# Changing a nanobody against ribonuclease HII

The target was ribonuclease HII from Chloroflexota: MPFRFDGSQQYSCEHGFRLLPKTARVLPDFSIETEIANGSNLLVAGVDEVGRGTLAGPVVAAAAILPGPVPTEYKELVNDSKLLSAAQREKAFAWLIDWCVGYGVGACTSDEIDSMGIVPATRQAMSRAIAELEPPPDHLLIDAVELGAVAIPQTSMIRADSRSQSAAAASIIAKVTRDKLMVSVFDVEYPGYGFAAHKGYGTAGHISALKKLGASPIHRHSFKPVAVVLGTSD

The starting nanobody, numbered sequentially along its chain, was: QVQLVESGGGLVQPGGSLRLSCVDSRSISNILASNWYRQAPGKERELVAALISSGRTSYADSVKGRFTISRDNAKNTVYLQMRDLKPEDTAVYYCNLFLGGPSLQFPWGQGTQVTVSS

This is the structural model for those sequences.
């Protein structure tokens, strides 16, 4: 029995109650990109970041230019990276890096974050990601951030990665790239913190490891939980 | 602009050995990690071996003691020495570099097929 709970599912209970759609959230689409282009050949890049809130590792941003609307078979995979399983993100990533017109990844290290602060470092990571795009974009779609030092026209919007397929693609690329860095590089280099599992976020296990081992070279010394361990937070 | 070319795959009997090679097209500095992944039909791509810039290595549990990753910087080549091969090792093997710096790059090779069957 097909089911739909599209505001009338209760009335379709001739065979029982219609179930609510389990993923009744709106998928990102390409309508914003199409509206910006307005019939011309503009290259629109989505931009997003990951790792602003982690206690360790870089903040990573990505920028992605899509050739058009995501094909039907991939629409559910090109979604806000936080709504995907790790397996879904990996599948989406593998397809996107082949399908995108271009993408770029930029980062700011924990040392850069400590030096300039997390907000300027995030903007710098985004600028670095945009600078890697080939071809360069004509317009940027960015989640709730304006890049004042970047001359490219911009649309800044809240929850861009849940509304724009371009921003959703960027979110996936940034997340998969940063996760691979934390798993395949930093967890190997600095064992015992649990980086492969928590990706640097401040889980109970991470805080316990910080207290036991102290801060590693990739910990953000200016972040309060790390500063407390180092004895510099007062 | 980085191009990675894998070679050394092929058909081998269980218990056999193969050495995979991955040549980068340029003398790359700032390599954070050299990696081998594999993907069996209908399965997800998985990290098999990693060699980070410090010289430390990491291996998937399924290949520990049988596979060895190494790099020859003079030849710009990453190797995966595979010994005691099993049918479950059948997959396309991909090399991958993780490049550091202000822009992270994560180039992939096109893959080389390894088939283990009697």
């Amino acid at each position: 029995m097909p089911f739909r709970f599209d505001g009338s599912q209760q009335y379709s209970c001739e065979h029982g109650f219609r179930l609510l759609p389990k993923t009744a959230r709106v998928l990102p689409d390409f309508s914003i990109e199409t509206e910006i282009a307005n019939g011309s050949n503009l290259l629109v890049a989505g931009v997003d970041e990951v790792g602003r809130g982690t206690l360790a590792g870089p903040v990573v941003a990505a920028a992605a230019i899509l050739p058009g609307p995501v094909p039907t078979e991939y629409k559910e995979l090109v979604n806000d990276s936080k709504l995907l399983s790790a397996a879904q993100r990996e599948k989406a990533f593998a397809w996107l890096i082949d399908w995108c017109v271009g993408y770029g990844v930029g980062a700011c290290t924990s040392d850069e974050i400590d030096s300039m602060g997390i907000v300027p470092a995030t903007r710098q990571a985004m600028s670095r990601a945009i600078a890697e795009l080939e071809p360069p974009p004509d317009h940027l779609l960015i989640d709730a951030v304006e890049l004042g030092a970047v001359a490219i026209p911009q649309t800044s919007m809240i929850r861009a990665d849940s509304r724009s397929q371009s921003a959703a693609a960027a979110s996936i690329i940034a997340k998969v790239t940063r996760d691979k860095l934390m798993v395949s590089v930093f967890d190997v280099e600095y064992p015992g913190y649990g980086f492969a599992a928590h990706k640097g976020y401040g889980t109970a296990g991470h805080i316990s490891a910080l207290k036991k081992l102290g801060a590693s070279p990739i910990h953000r010394h200016s972040f309060k939980p790390v500063a407390v361990v180092l004895g510099t937070s007062d | 602009q980085v191009q990675l070319v894998e070679s050394g795959g092929g058909l081998v009997q269980p218990g056999g050995s193969l050495r995979l090679s991955c040549v980068d097209s340029r003398s790359i500095s700032n390599i954070l990690a050299s990696n081998w992944y594999r993907q069996a039909p209908g399965k997800e791509r998985e990290l098999v071996a990693a060699l980070i810039s410090s010289g430390r290595t990491s291996y998937a549990d399924s290949v520990k003691g049988r596979f060895t990753i190494s790099r020859d910087n003079a030849k710009n080549t990453v190797y995966l020495q595979m010994r005691d091969l099993k049918p479950e090792d059948t997959a396309v093997y991909y090399c991958n570099l993780f490049l550091g710096g202000p822009s992270l790059q994560f180039p992939w090779g096109q893959g080389t097929q390894v088939t283990v069957s009697s």

All structures and binding effects here were predicted by computer, not measured.

## Ser54 to Lys

Changing Ser54 to Lys in CDR2 was expected to hurt binding. The serine's hydrogen bond with target Glu189 became a salt bridge, but binder Leu104 lost its contacts with target Val60 and Val105, including a backbone hydrogen bond. Those distant losses may have outweighed the new charge pair.

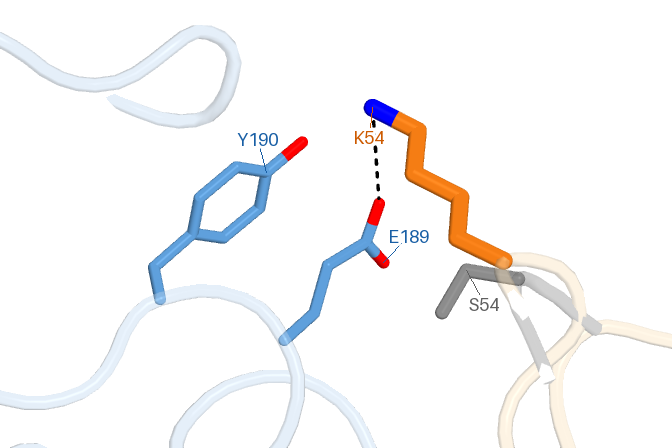
Ser54 to Lys, with the old side chain in gray, the new one in orange, and target Glu189 and Tyr190 in blue. These views use one predicted model apiece and draw its polar contacts as dashes; the discussion ignores those that don't recur across predictions.

## Ser58 to Ile and Phe106 to Tyr

Ser58 to Ile in CDR2, with Phe106 to Tyr in CDR3, was expected to hurt greatly. Ser58 had only grazed target Val188, while Phe106 had rested against target Phe93. Burying tyrosine's hydroxyl can be costly, but this design could not be placed reliably, leaving the cause unknown.

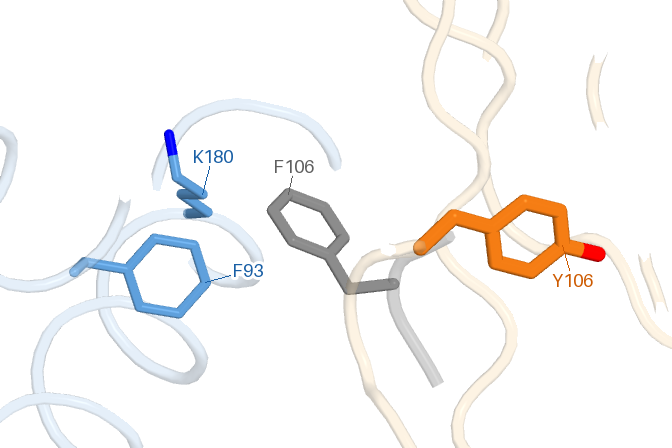
Phe106 to Tyr near target Phe93 and Lys180, overlaid on the earlier pose.

## Ser54 to Arg and Pro102 to Asp

Together, Ser54 to Arg and Pro102 to Asp were expected to hurt. Ser54 had bonded to target Glu189, and Pro102 in CDR3 had met target Arg128 while sharing a backbone hydrogen bond with target Ala107. Both new charges looked complementary to their neighbors, yet the model was too uncertain to show either pairing.

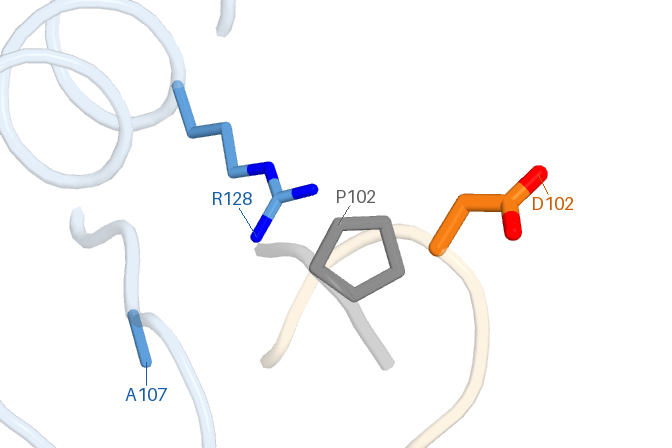
Pro102 to Asp near target Ala107 and Arg128, overlaid on the earlier pose.

## Ser54 to Val and Phe106 to Leu

A design combining Ser54 to Val and Phe106 to Leu was expected to hurt binding badly. Valine lacked the hydroxyl that had bonded to target Glu189, and leucine lacked the ring that had met target Phe93. Either loss might have mattered, though no dependable structure emerged.

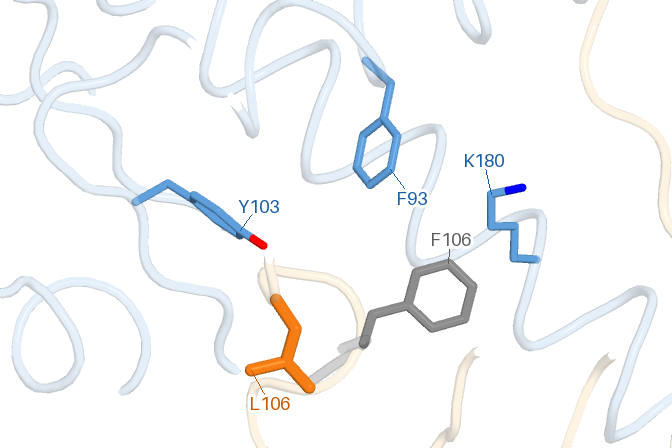
Phe106 to Leu near target Phe93, Tyr103 and Lys180, overlaid on the earlier pose.

## Ile52 to Tyr and Phe98 to Trp

The prediction for Ile52 to Tyr in CDR2 and Phe98 to Trp in CDR3 was that they would hurt. Ile52 had lain against target Val185, Val188 and Glu189, and Phe98 against target Lys180 and Leu181. Larger side chains may have crowded this helical surface, but their placement was uncertain.

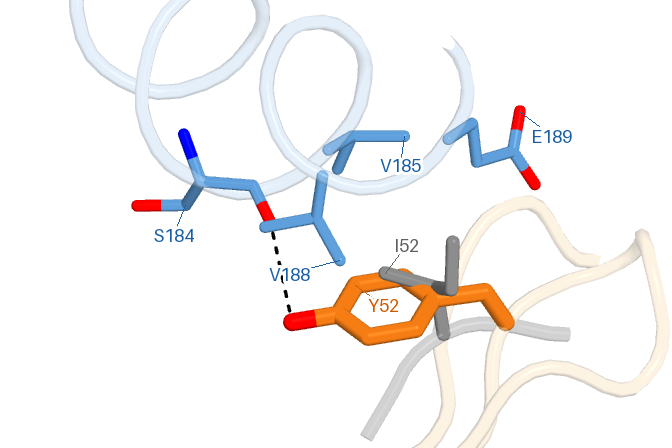
Ile52 to Tyr near target Ser184, Val185, Val188 and Glu189.

## Ala33 to Trp and Phe98 to Tyr

Ala33 to Trp in CDR1, paired with Phe98 to Tyr, was expected to hurt severely. The first added bulk where alanine had just reached target Val185, and the second added a hydroxyl to the ring beside target Lys180 and Leu181. Without a trustworthy pose, crowding was only a possible explanation.

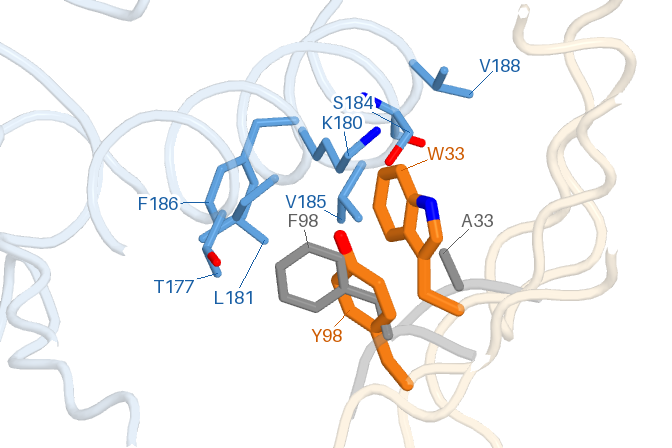
Ala33 to Trp and Phe98 to Tyr near target Lys180, Leu181 and Val185, overlaid on the earlier pose.

## Phe98 to Gly and Leu104 to Arg

Within CDR3, Phe98 to Gly and Leu104 to Arg were expected to hurt greatly. Glycine removed the ring that had covered target Leu181, while arginine put a charge where leucine had nestled among target Val60, Val105 and Ala107. The new contacts were unresolved, but both changes plausibly sacrificed hydrophobic packing.

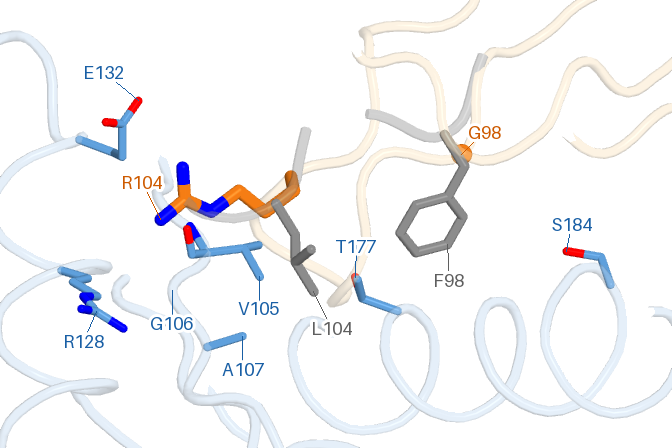
Phe98 to Gly and Leu104 to Arg near target Val105, Ala107 and Thr177, overlaid on the earlier pose.

## Phe98 to Met

Alone, Phe98 to Met was expected to make little difference. Methionine kept contact with target Lys180 but gave up Leu181. Binder Phe106 switched from target Phe93 to Leu181, perhaps compensating, and binder Ile52 lost target Val185. The change was not kept.

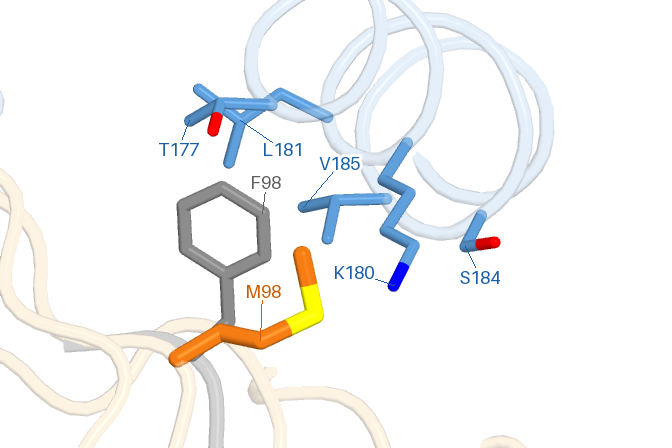
Phe98 to Met near target Thr177, Lys180 and Leu181.

## Pro102 to Gly

Predicted binding was about the same with Pro102 to Gly. A backbone hydrogen bond to target Arg128 replaced proline's packing there and its bond to target Ala107. The ring thus appeared dispensable, but the starting design remained the current lead.

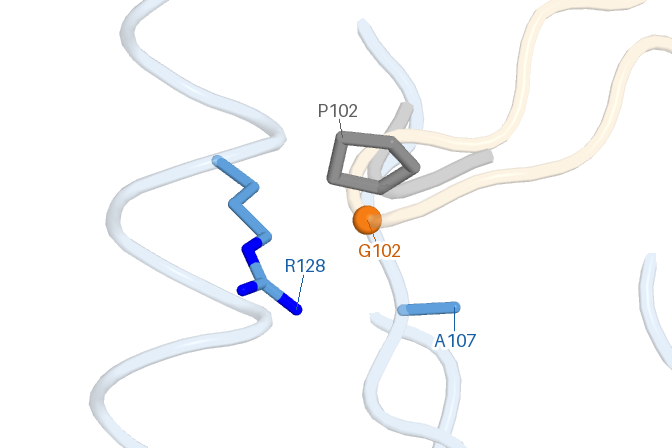
Pro102 to Gly near target Ala107 and Arg128.

## Ser54 to Lys and Gln105 to Lys

Ser54 to Lys with Gln105 to Lys in CDR3 was expected neither to help nor to hurt. Their hydrogen bonds to target Glu189 and Glu132, respectively, became salt bridges, and binder Leu47, Phe98 and Trp108 gained contacts. Since Lys54 alone had been unfavorable, Lys105 apparently offset its cost. The pair was set aside.

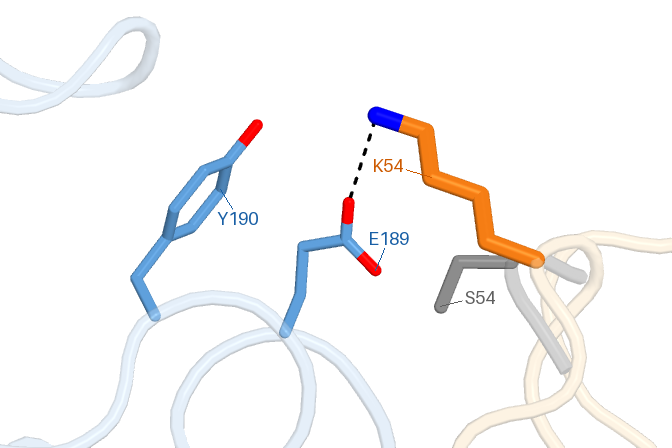
Ser54 to Lys near target Glu189 and Tyr190.

## Ser58 to Lys

Changing Ser58 to Lys was expected to help, and this design became the current lead. Where serine had scarcely reached target Val188, lysine lay against it, probably because its long hydrocarbon stem suited that nonpolar surface. Binder Phe98 also gained contact with target Val185.

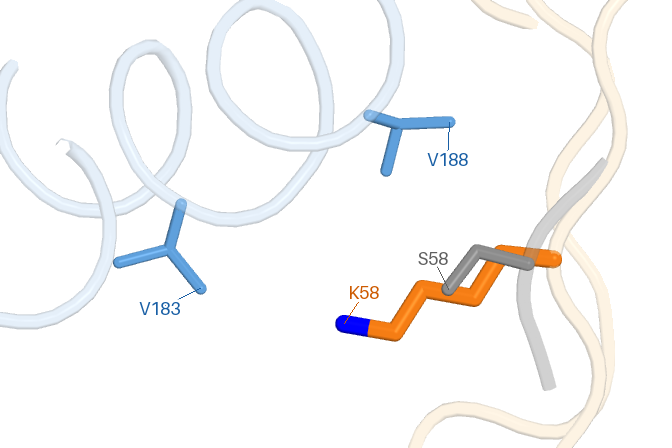
Ser58 to Lys near target Val183 and Val188.

## Ser103 to Gly and Gln105 to Lys

Added to the current lead, Ser103 to Gly and Gln105 to Lys in CDR3 were expected to help, and both were kept. In that lead, Ser103 had hydrogen-bonded to target Glu132, which Gln105 only brushed. Now Lys105 formed a salt bridge with that glutamate, and Gly103 made little contact. Binder Pro102 lost target Ala107 and Arg128, and binder Arg56 lost its packing against target Glu189. The charge pair, a more flexible loop, or both may have outweighed these losses.

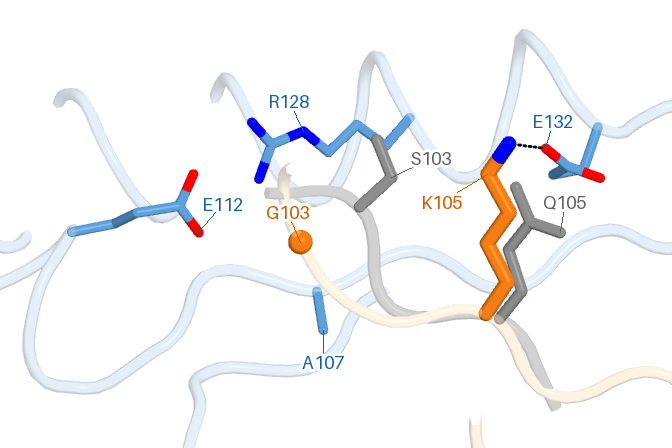
Ser103 to Gly and Gln105 to Lys near target Ala107, Arg128 and Glu132, with the old binder overlaid on the new pose.

## Leu104 to Ile

Leu104 to Ile was expected to hurt, so leucine stayed. In the current lead it had touched target Pro58 and Ala107. Isoleucine met target Val60, Val105 and Ala107, with a backbone hydrogen bond to Val105, while binder Pro102 and Phe106 gained packing. These contacts did not explain the setback.

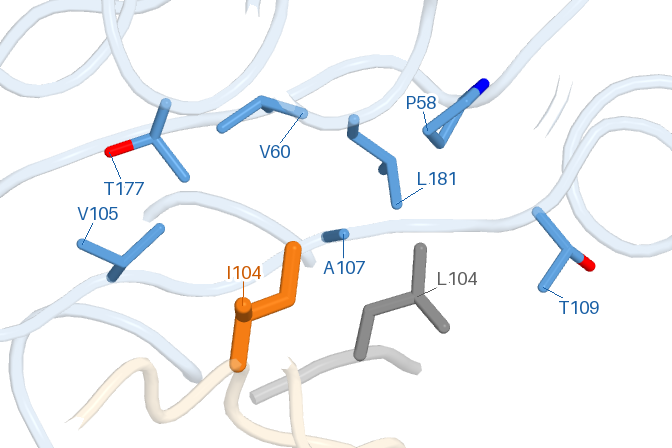
Leu104 to Ile near target Pro58, Val60, Val105 and Ala107.

## Ile52 to Thr and Phe106 to Met

Ile52 to Thr and Phe106 to Met were together expected to help, and both were carried forward. Threonine gave up target Val185 but stayed against Val188 and Glu189, adding a hydrogen bond to the latter. Phe106 had touched target Val105, Thr177 and Leu181, whereas flexible methionine settled against target Phe93, Thr177 and Lys180. Binder Leu32, Leu47 and Arg56 also gained contacts. Neither change was tested alone, so the credit could not be divided.

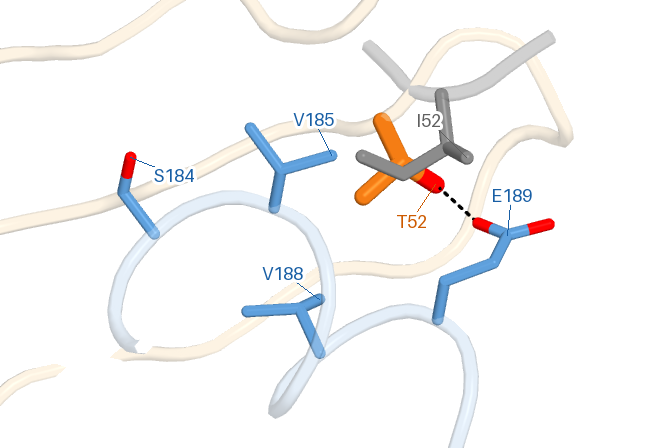
Ile52 to Thr near target Val185, Val188 and Glu189.

## What the predictions favored

The best design was: QVQLVESGGGLVQPGGSLRLSCVDSRSISNILASNWYRQAPGKERELVAALTSSGRTKYADSVKGRFTISRDNAKNTVYLQMRDLKPEDTAVYYCNLFLGGPGLKMPWGQGTQVTVSS

It combined Ile52 to Thr, Ser58 to Lys, Ser103 to Gly, Gln105 to Lys and Phe106 to Met. Its interface was confidently modelled, and its predicted binding was far better than the starting design's.

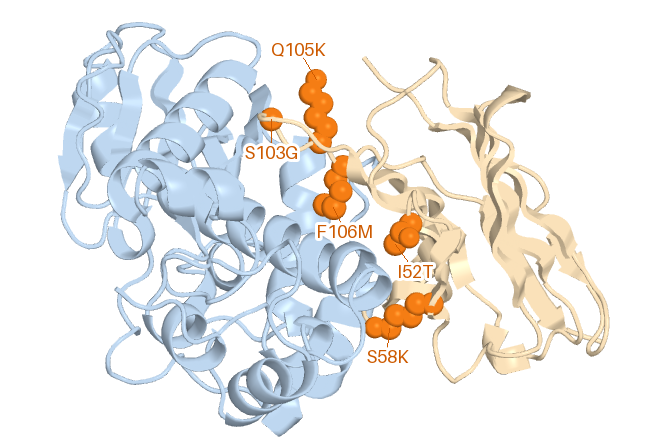
The final complex, with the target in pale blue, the binder in pale orange and the changed side chains as orange spheres.

In CDR2, the predictions favored small hydroxyl side chains at 52 and 54, bonded to target Glu189. They also favored lysine at 58, which in the final model lay against target Val188 and formed a salt bridge with target Asp187.

In CDR3, they favored hydrophobic side chains: phenylalanine or methionine at 98 by target Lys180, leucine at 104 against the target's strands, and methionine at 106 by target Phe93, the last tested only with Thr52. Lysine at 105, accompanied by glycine at 103, supplied a positive partner for target Glu132.

The predictions argued against isoleucine at 104 and against lysine at 54 as a lone change. Paired changes, where blame was less certain, also cautioned against larger aromatics at 33, 52 and 98, glycine at 98, arginine at 104, and tyrosine or leucine at 106.